User: The target is 2,3-bisphosphoglycerate-dependent phosphoglycerate mutase, a glycolytic enzyme, from Paenibacillaceae.

Target sequence: MKQIYFVRHCKAIDQEPEARLTEEGIRQALELAEFLKNKNIEYIISSPFERAIHTIKPLSKMIPCEIHIDNRLQERILSRAPLDNWMEILEQSYVNYELKLDGGDSSTEAVERGMSVVREMIARPEKSICVVTHGALLSLLIRQFNKEFGFEDWKKLSNPDVYKLEIQGDQAFIERVWKPWSGPK

Starting 68-residue minibinder: SRAERIVNSPAAQAIFRRFDELLRLIQGMGPDDDEDEDDALYDALNEIWEPYRDLARLRDAVREAAAQ

The predicted pose of the binder on its target:
């Protein structure tokens, strides 16, 4: 049985590739490591963006396990230029998979690059794998295994969030396994 | 209460301060900063996490009880 844990990065200061986690984001990364440490993760692959790497850094040091970087796990780019209506465009991209603005990727293209990583991870010998990425790409990857997952579900993703893909024979099941950790109350 | 004395003790306060210090150091690092220092800071955070977490949970419980 193969398990792939998809992780959306913890709370970040900004959306730029070099943007750091907030202080709350770093605390979330420690909580995430506590959650994942007993999941027998043997391989970690991550978006190159700082917020993704630092999300999984506590776990990587704790178990230990190297963080492998893969550019295909980067967040979706809707447009080269900033968009005032980016949320409307993102919503439309769940209906029209070919919607593509200048310098951006379509949902079809994002799925192709994200699923190429997923297929490689399924083919690896490790039984439990962690994949660290971003909200928009994660939602499209989840959708490949749960067709009901769309824009409204993307809006409900938390920072962090964790979905587990479980593959047994020719069957695949995906489910949310993260409960927003309120920590000590 | 006992819980109030524990969370307000010098030992607990030192743990809270050290954790907050490590958070600020990690958050302040740039992408060009030394990766060895980064690794050392995350090792230190991982080491202090459990005692911090337990004390922080106790602190929150004390605060919640006082707000009732």
């Amino acid at each position: 049985m193969k398990q792939i844990y998809f992780v959306r990065h913890c709370k970040a200061i900004d959306q730029e590739p070099e943007a750091r986690l907030t202080e709350e984001g770093i605390r979330q990364a420690l909580e995430l490591a506590e959650f994942l440490k007993n999941k027998n993760i043997e391989y970690i692959i991550s978006s190159p963006f700082e917020r993704a790497i630092h999300t999984i850094k506590p776990l990587s040091k704790m178990i230990p396990c190297e963080i492998h970087i893969d550019n295909r796990l980067q967040e979706r780019i809707l447009s080269r230029a900033p968009l005032d209506n980016w949320m409307e465009i993102l919503e439309q991209s769940y209906v029209n998979y070919e919607l593509k603005l200048d310098g951006g990727d379509s949902s079809t293209e994002a799925v192709e690059r994200g699923m190429s990583v997923v297929r490689e991870m399924i083919a690896r010998p490790e039984k439990s794998i962690c994949v660290v990425t971003h909200g928009a790409l994660l939602s499209l990857l989840i959708r490949q295994f749960n067709k009901e997952f769309g824009f409204e579900d993307w809006k409900k993703l938390s920072n962090p969030d964790v979905y587990k893909l479980e593959i047994q024979g020719d069957q695949a099941f995906i489910e949310r396994v993260w409960k927003p950790w309120s920590g000590p109350k | 209460s006992r819980a109030e004395r524990i969370v307000n003790s010098p030992a607990a306060q030192a743990i809270f301060r050290r954790f907050d210090e490590l958070l600020r150091l990690i958050q302040g690092m740039g992408p060009d900063d030394d990766e060895d220092e980064d690794d050392a800071l995350y090792d230190a955070l991982n080491e202090i996490w459990e005692p911090y977490r337990d004390l922080a949970r106790l602190r929150d419980a004390v605060r919640e009880a006082a707000a009732q």

What is the site like?

Advisor: It is mostly helical, with the target's nonpolar I26, L30 and P58 bordered by charged R20, E34, K57 and K61. Structures and outcomes here are computed rather than measured, with each effect drawn from a comparison of predicted interfaces.

User: With the starting design as the template, what does Q27Y/G30Y/W49D do?

Advisor: It comes out far behind in the prediction, with no reliable placement on the target. Binder Q27 and G30 make only glancing contact beforehand, but W49 lies against target L30 and E31 and hydrogen-bonds to E34. Replacing that ring with an acid beside two glutamates is a plausible cause.

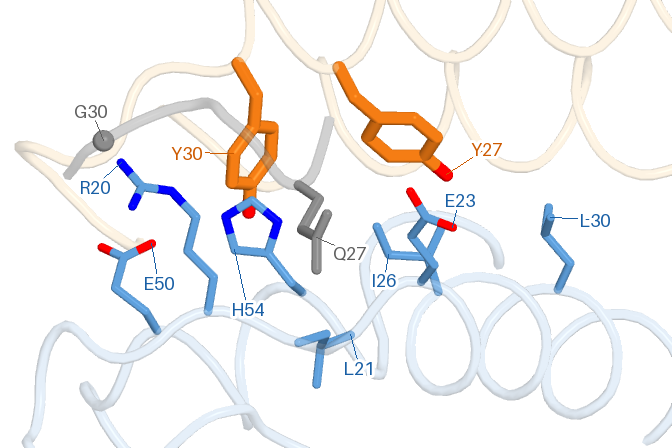
Q27Y/G30Y overlaid on the template's pose near target R20, E23 and I26, with old side chains gray, new ones orange and target residues blue. Dashes in these pictures mark polar contacts in a single prediction; the discussion ignores those that don't recur across predictions.

User: And D43I/W49V/E50W/D60V?

Advisor: The calculation strongly disfavors it and finds no convincing complex. The mutant gives up W49, the salt bridges from D43 and E50 to target K61 and K37, and D60's hydrogen bond to the target K185 backbone. These losses cannot be weighed separately.

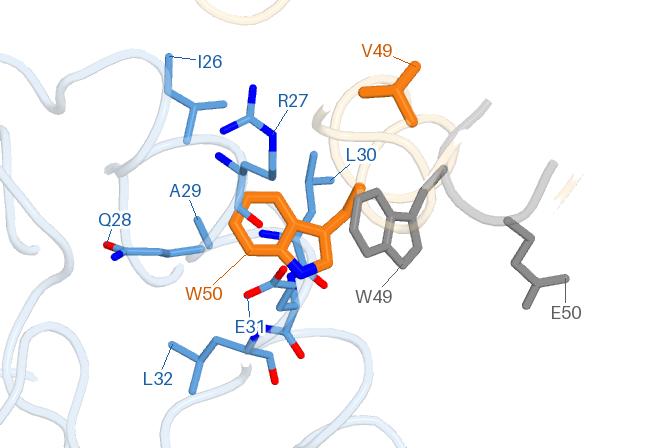
E50W/W49V overlaid on the template's pose near target R27, L30 and E31.

User: What about D39Y/Y42W/R57F?

Advisor: Predicted affinity is much lower. W42 reaches target I26 and F57 meets target G183 and P184, but the hydrogen bond to target H54 and salt bridges to K57 and K61 disappear. Extra aromatic packing apparently does not compensate.

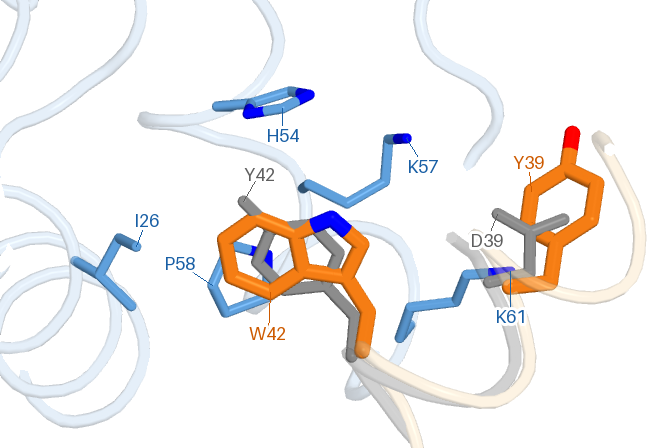
Y42W/D39Y with target H54, K57, P58 and K61.

User: How does Q27S/N46I/D60Y fare?

Advisor: It comes out ahead in the prediction and becomes the template. Where glutamine only grazes the target, the smaller S27 hydrogen-bonds to its L21 backbone and rests against E23. On helix 3, I46 trades a hydrogen bond for packing against target P58, K61 and M62, which plausibly suits a nonpolar side chain. Position 60 shifts from target K185 to W181. No mutation can be credited alone.

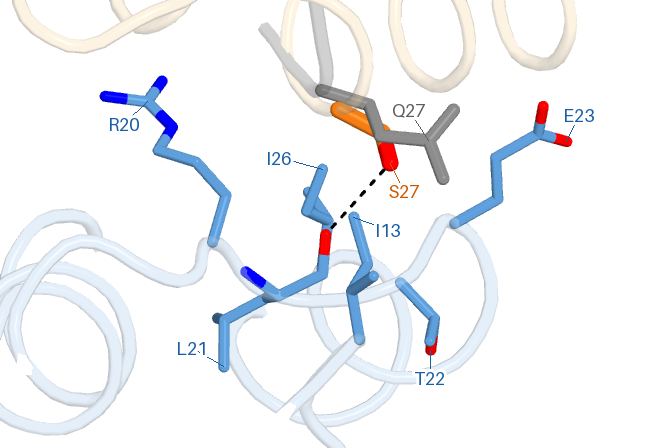
Q27S with target R20, L21 and E23.

User: What happens with L23K/R24N/D43K?

Advisor: It is predicted to destabilize the complex. On helix 2, K23 loses leucine's contact with target R27, and N24 largely lets go of target E23. D43K replaces a salt bridge to target K61 with a positive charge that finds no stable partner, a likely cost.

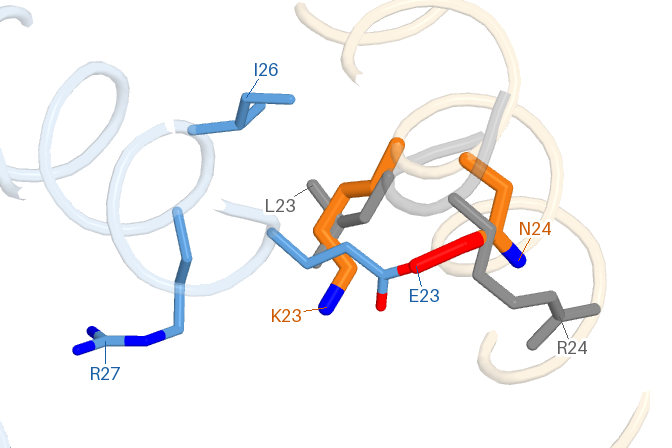
L23K/R24N with target E23, I26 and R27.

User: And L23A/S27T/E64N?

Advisor: It is predicted to be neutral, so the template stays. A23 no longer reaches target R27, but binder F19 and Y52 now do, perhaps compensating. T27 keeps a hydroxyl and the bond to target L21, while position 64 is peripheral either way.

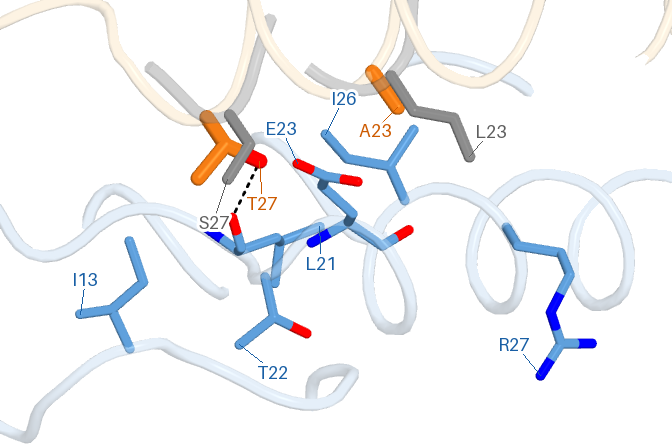
S27T/L23A with target I13, L21, E23 and R27.

User: What does I26W/M29Y/I46K do?

Advisor: It is predicted to be strongly deleterious, and its placement is uncertain. Binder I26 ordinarily nestles against target I26 while M29 brushes target R20, so large rings may crowd that area. I46K also puts a charge where isoleucine covers target P58 and M62.

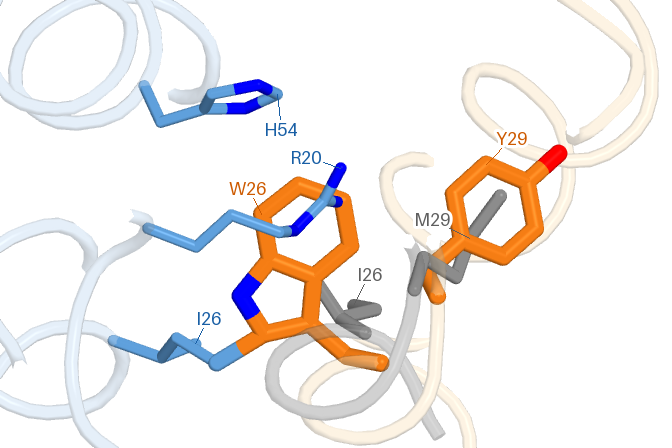
I26W/M29Y with target R20, I26 and H54.

User: How about L23M/S27F/R53K?

Advisor: Predicted affinity is lower. M23 keeps leucine's partners, and K53 keeps the salt bridge to target E34. F27 lies against target I13, T22 and E23 but has no hydroxyl for the L21 backbone, and binder I26 loses its backbone bond to target R20. That makes S27F the likeliest cause.

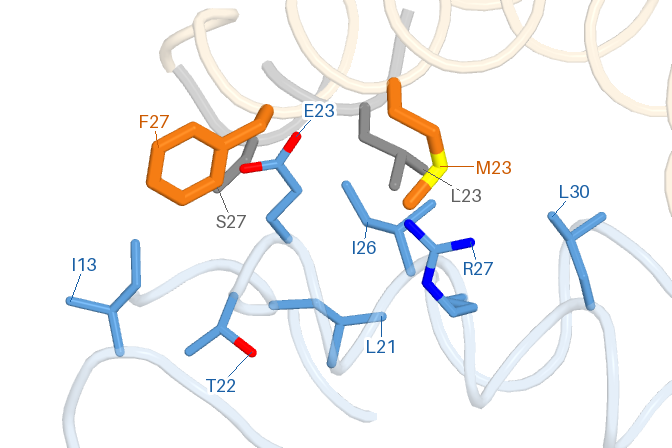
S27F/L23M with target I13, T22, E23 and I26.

User: And L23M/I26E/L45I/R53T?

Advisor: The calculation disfavors it. M23 and I45 retain their contacts, but T53 forfeits the salt bridge to target E34. E26 sets an acid against nonpolar target I26, probably a poor match, and hydrogen bonds to target R20 and L21 vanish.

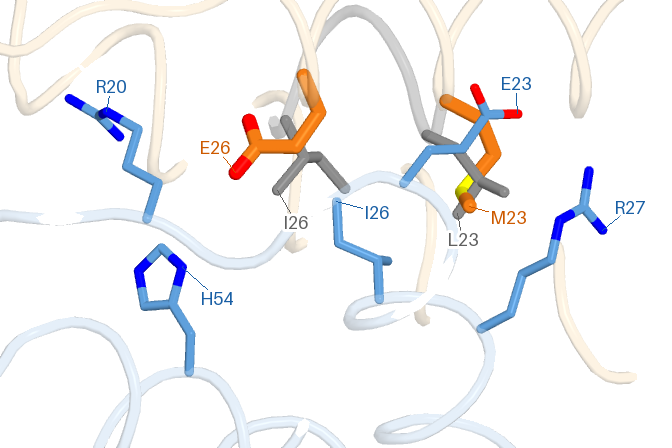
L23M/I26E with target R20, E23, I26 and R27.

User: What about D38Y/D39E/I46L, all on helix 3?

Advisor: This mutant comes out behind in the prediction. Y38 exchanges salt bridges with target R20 and K57 for packing and a hydrogen bond to H54. E39 bridges target K57 as well as K61, while L46 loses target M62. Removing an acid from this basic patch may be the main cost.

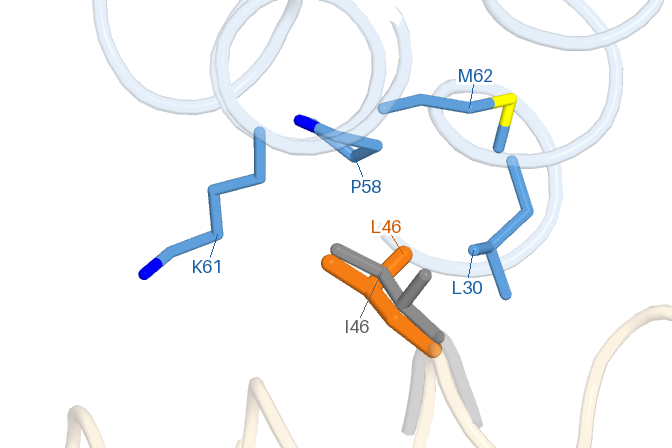
I46L with target L30, P58, K61 and M62.

User: How does L23E/D38F/Y42V/W49K fare?

Advisor: It is predicted to destabilize the complex severely, leaving no dependable structure. It removes D38's salt bridges and replaces three packing residues: L23 against target I26, Y42 against target H54 and P58, and W49 against target L30. Probably too little nonpolar surface survives.

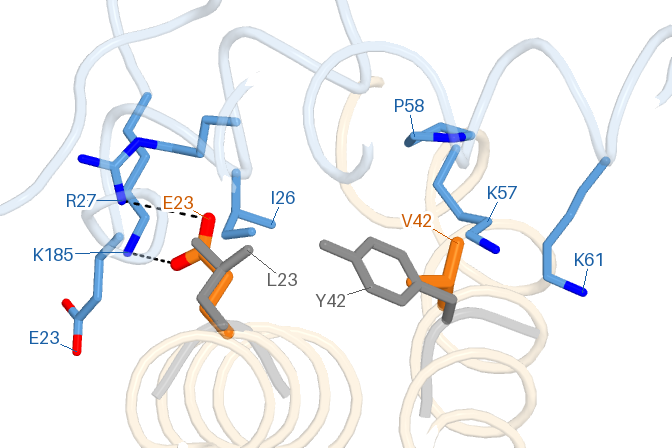
Y42V/L23E with target E23, I26, K57 and P58.

User: And S27T/D39E/I46L/Y52W?

Advisor: Predicted affinity is essentially unchanged, and the template is kept. T27 loses the bond to target L21 and L46 loses target M62, while E39 adds target K57 and W52 settles against target R27. D39E/I46L is tolerated here, which hints that D38Y explains its earlier setback.

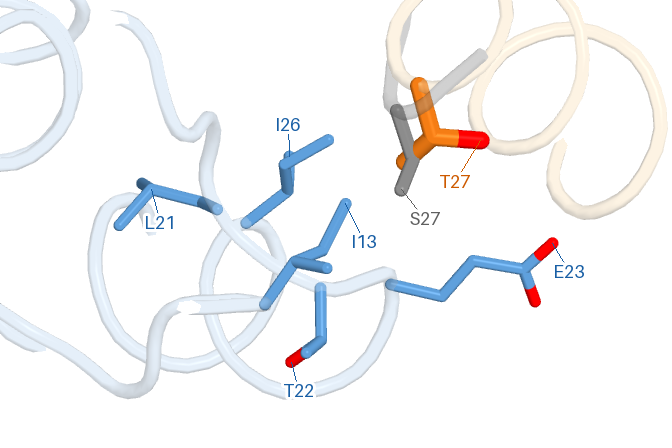
S27T with target L21, T22 and E23.

User: What does N8S/D38E/Y42F/Y52H do?

Advisor: It is favored by the calculation and becomes the template. The longer E38 keeps the salt bridge to target K57, loses R20 and hydrogen-bonds to H54, although it nears the acidic target E50. F42 retains tyrosine's packing without its bond to H54, so E38 may be taking over that role. S8 and H52 make no lasting contact, and the individual contributions remain unresolved.

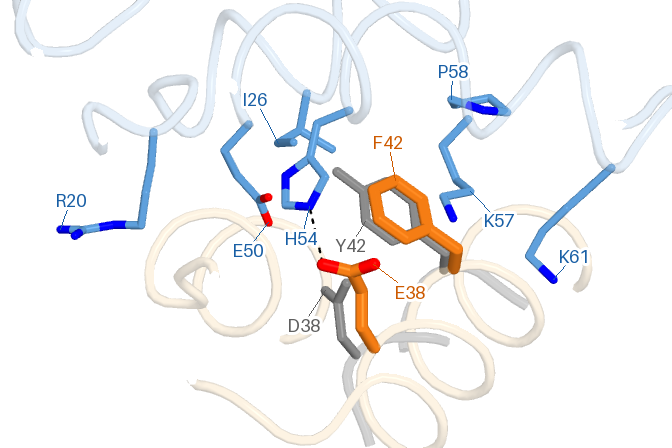
Y42F/D38E with target E50, H54, K57 and P58.

User: What about L23I/S27T/D39Y/L45I?

Advisor: It falls far behind in the prediction. Both isoleucines keep their leucines' partners, but T27 loses hydrogen bonds to target R20 and L21, and Y39 loses the salt bridge to target K61. Both mutants carrying D39Y fare very poorly, whereas S27T also appears in neutral ones, suggesting that the acid matters.

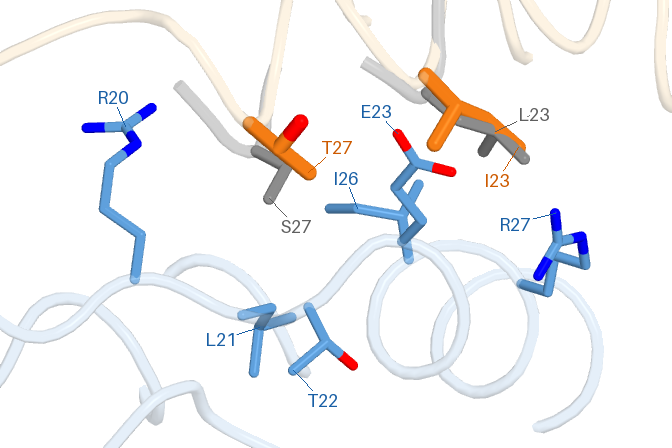
S27T/L23I with target R20, L21, E23 and I26.

User: And M29I/L45R/R53N?

Advisor: Predicted affinity is far lower, with no trustworthy binding arrangement. M29 is marginal in the template, but L45 sits against target L30, where a charged arginine probably fits badly. N53 also lacks the charge to pair with target E34.

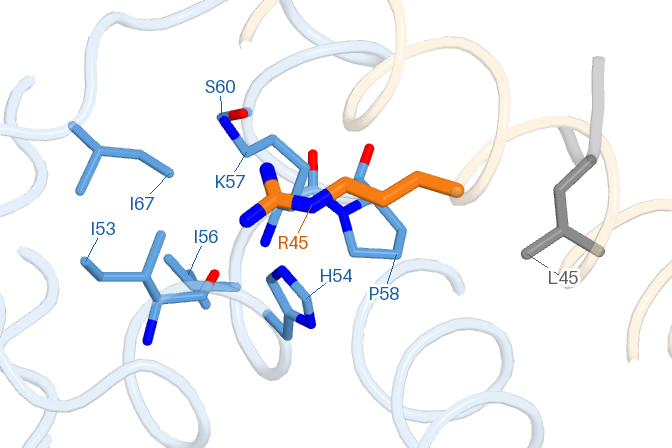
L45R overlaid on the template's pose near target H54, K57 and P58.

User: How does G28Q/G30Y/Y60Q/E64F fare?

Advisor: It is predicted to be deleterious. Y30, in a loop, gains packing and a hydrogen bond with target R20, while Q28 and F64 only skim the surface. Q60 loses tyrosine's packing and hydrogen bond with target R27, and S27 loses its bond to target L21. Those losses may outweigh the gain.

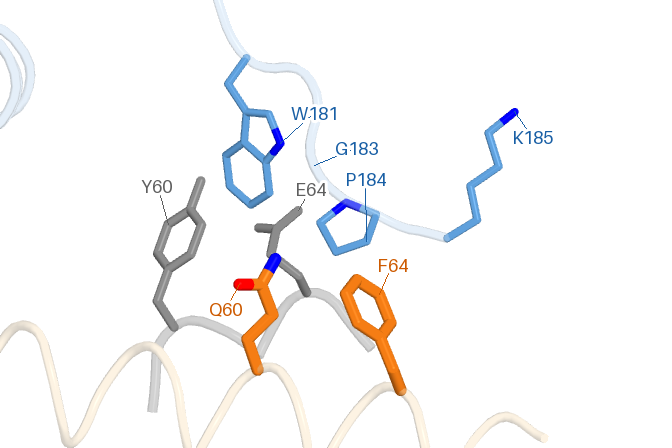
Y60Q/E64F near target W181, P184 and K185, with the template overlaid on the mutant's pose.

User: Which design is best overall?

Advisor: The one combining Q27S/N46I/D60Y with N8S/D38E/Y42F/Y52H. It comes out far ahead of the start in the prediction, with a confidently modelled interface.

Final sequence: SRAERIVSSPAAQAIFRRFDELLRLISGMGPDDDEDEEDALFDALIEIWEPHRDLARLRYAVREAAAQ

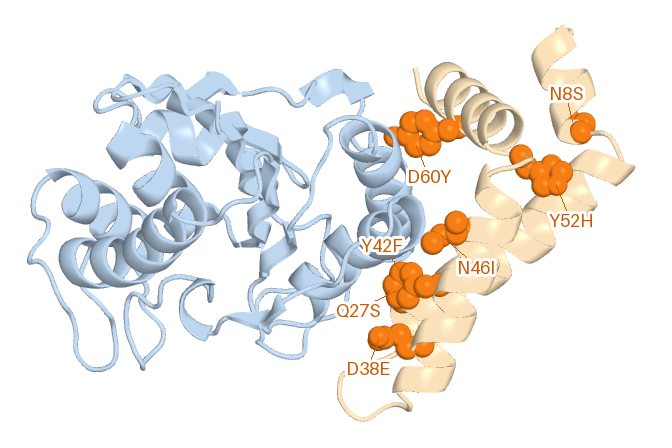
The final complex, with the target pale blue, the binder pale orange and side chains that differ from the start as orange spheres.

User: What does this target want from a binder?

Advisor: Because the mutations come in groups, the preferences are inferences. The predictions favor a nonpolar center: binder L23 and I26 against target I26; binder F19, L45 and W49 around target L30; and binder F42 and I46 over target P58.

Around that center, they favor a small hydroxyl at binder position 27 for the target L21 backbone, and acids at 38, 39 and 43 for target K57 and K61. On helix 4, binder R53 and R57 pair with target E34 and E31, and binder Y60 meets target R27.

They disfavor mutants that replace W49, put charges at binder positions 23, 26, 45 or 46, place large rings at 26 or 27, or remove the acids facing the target's K57 and K61.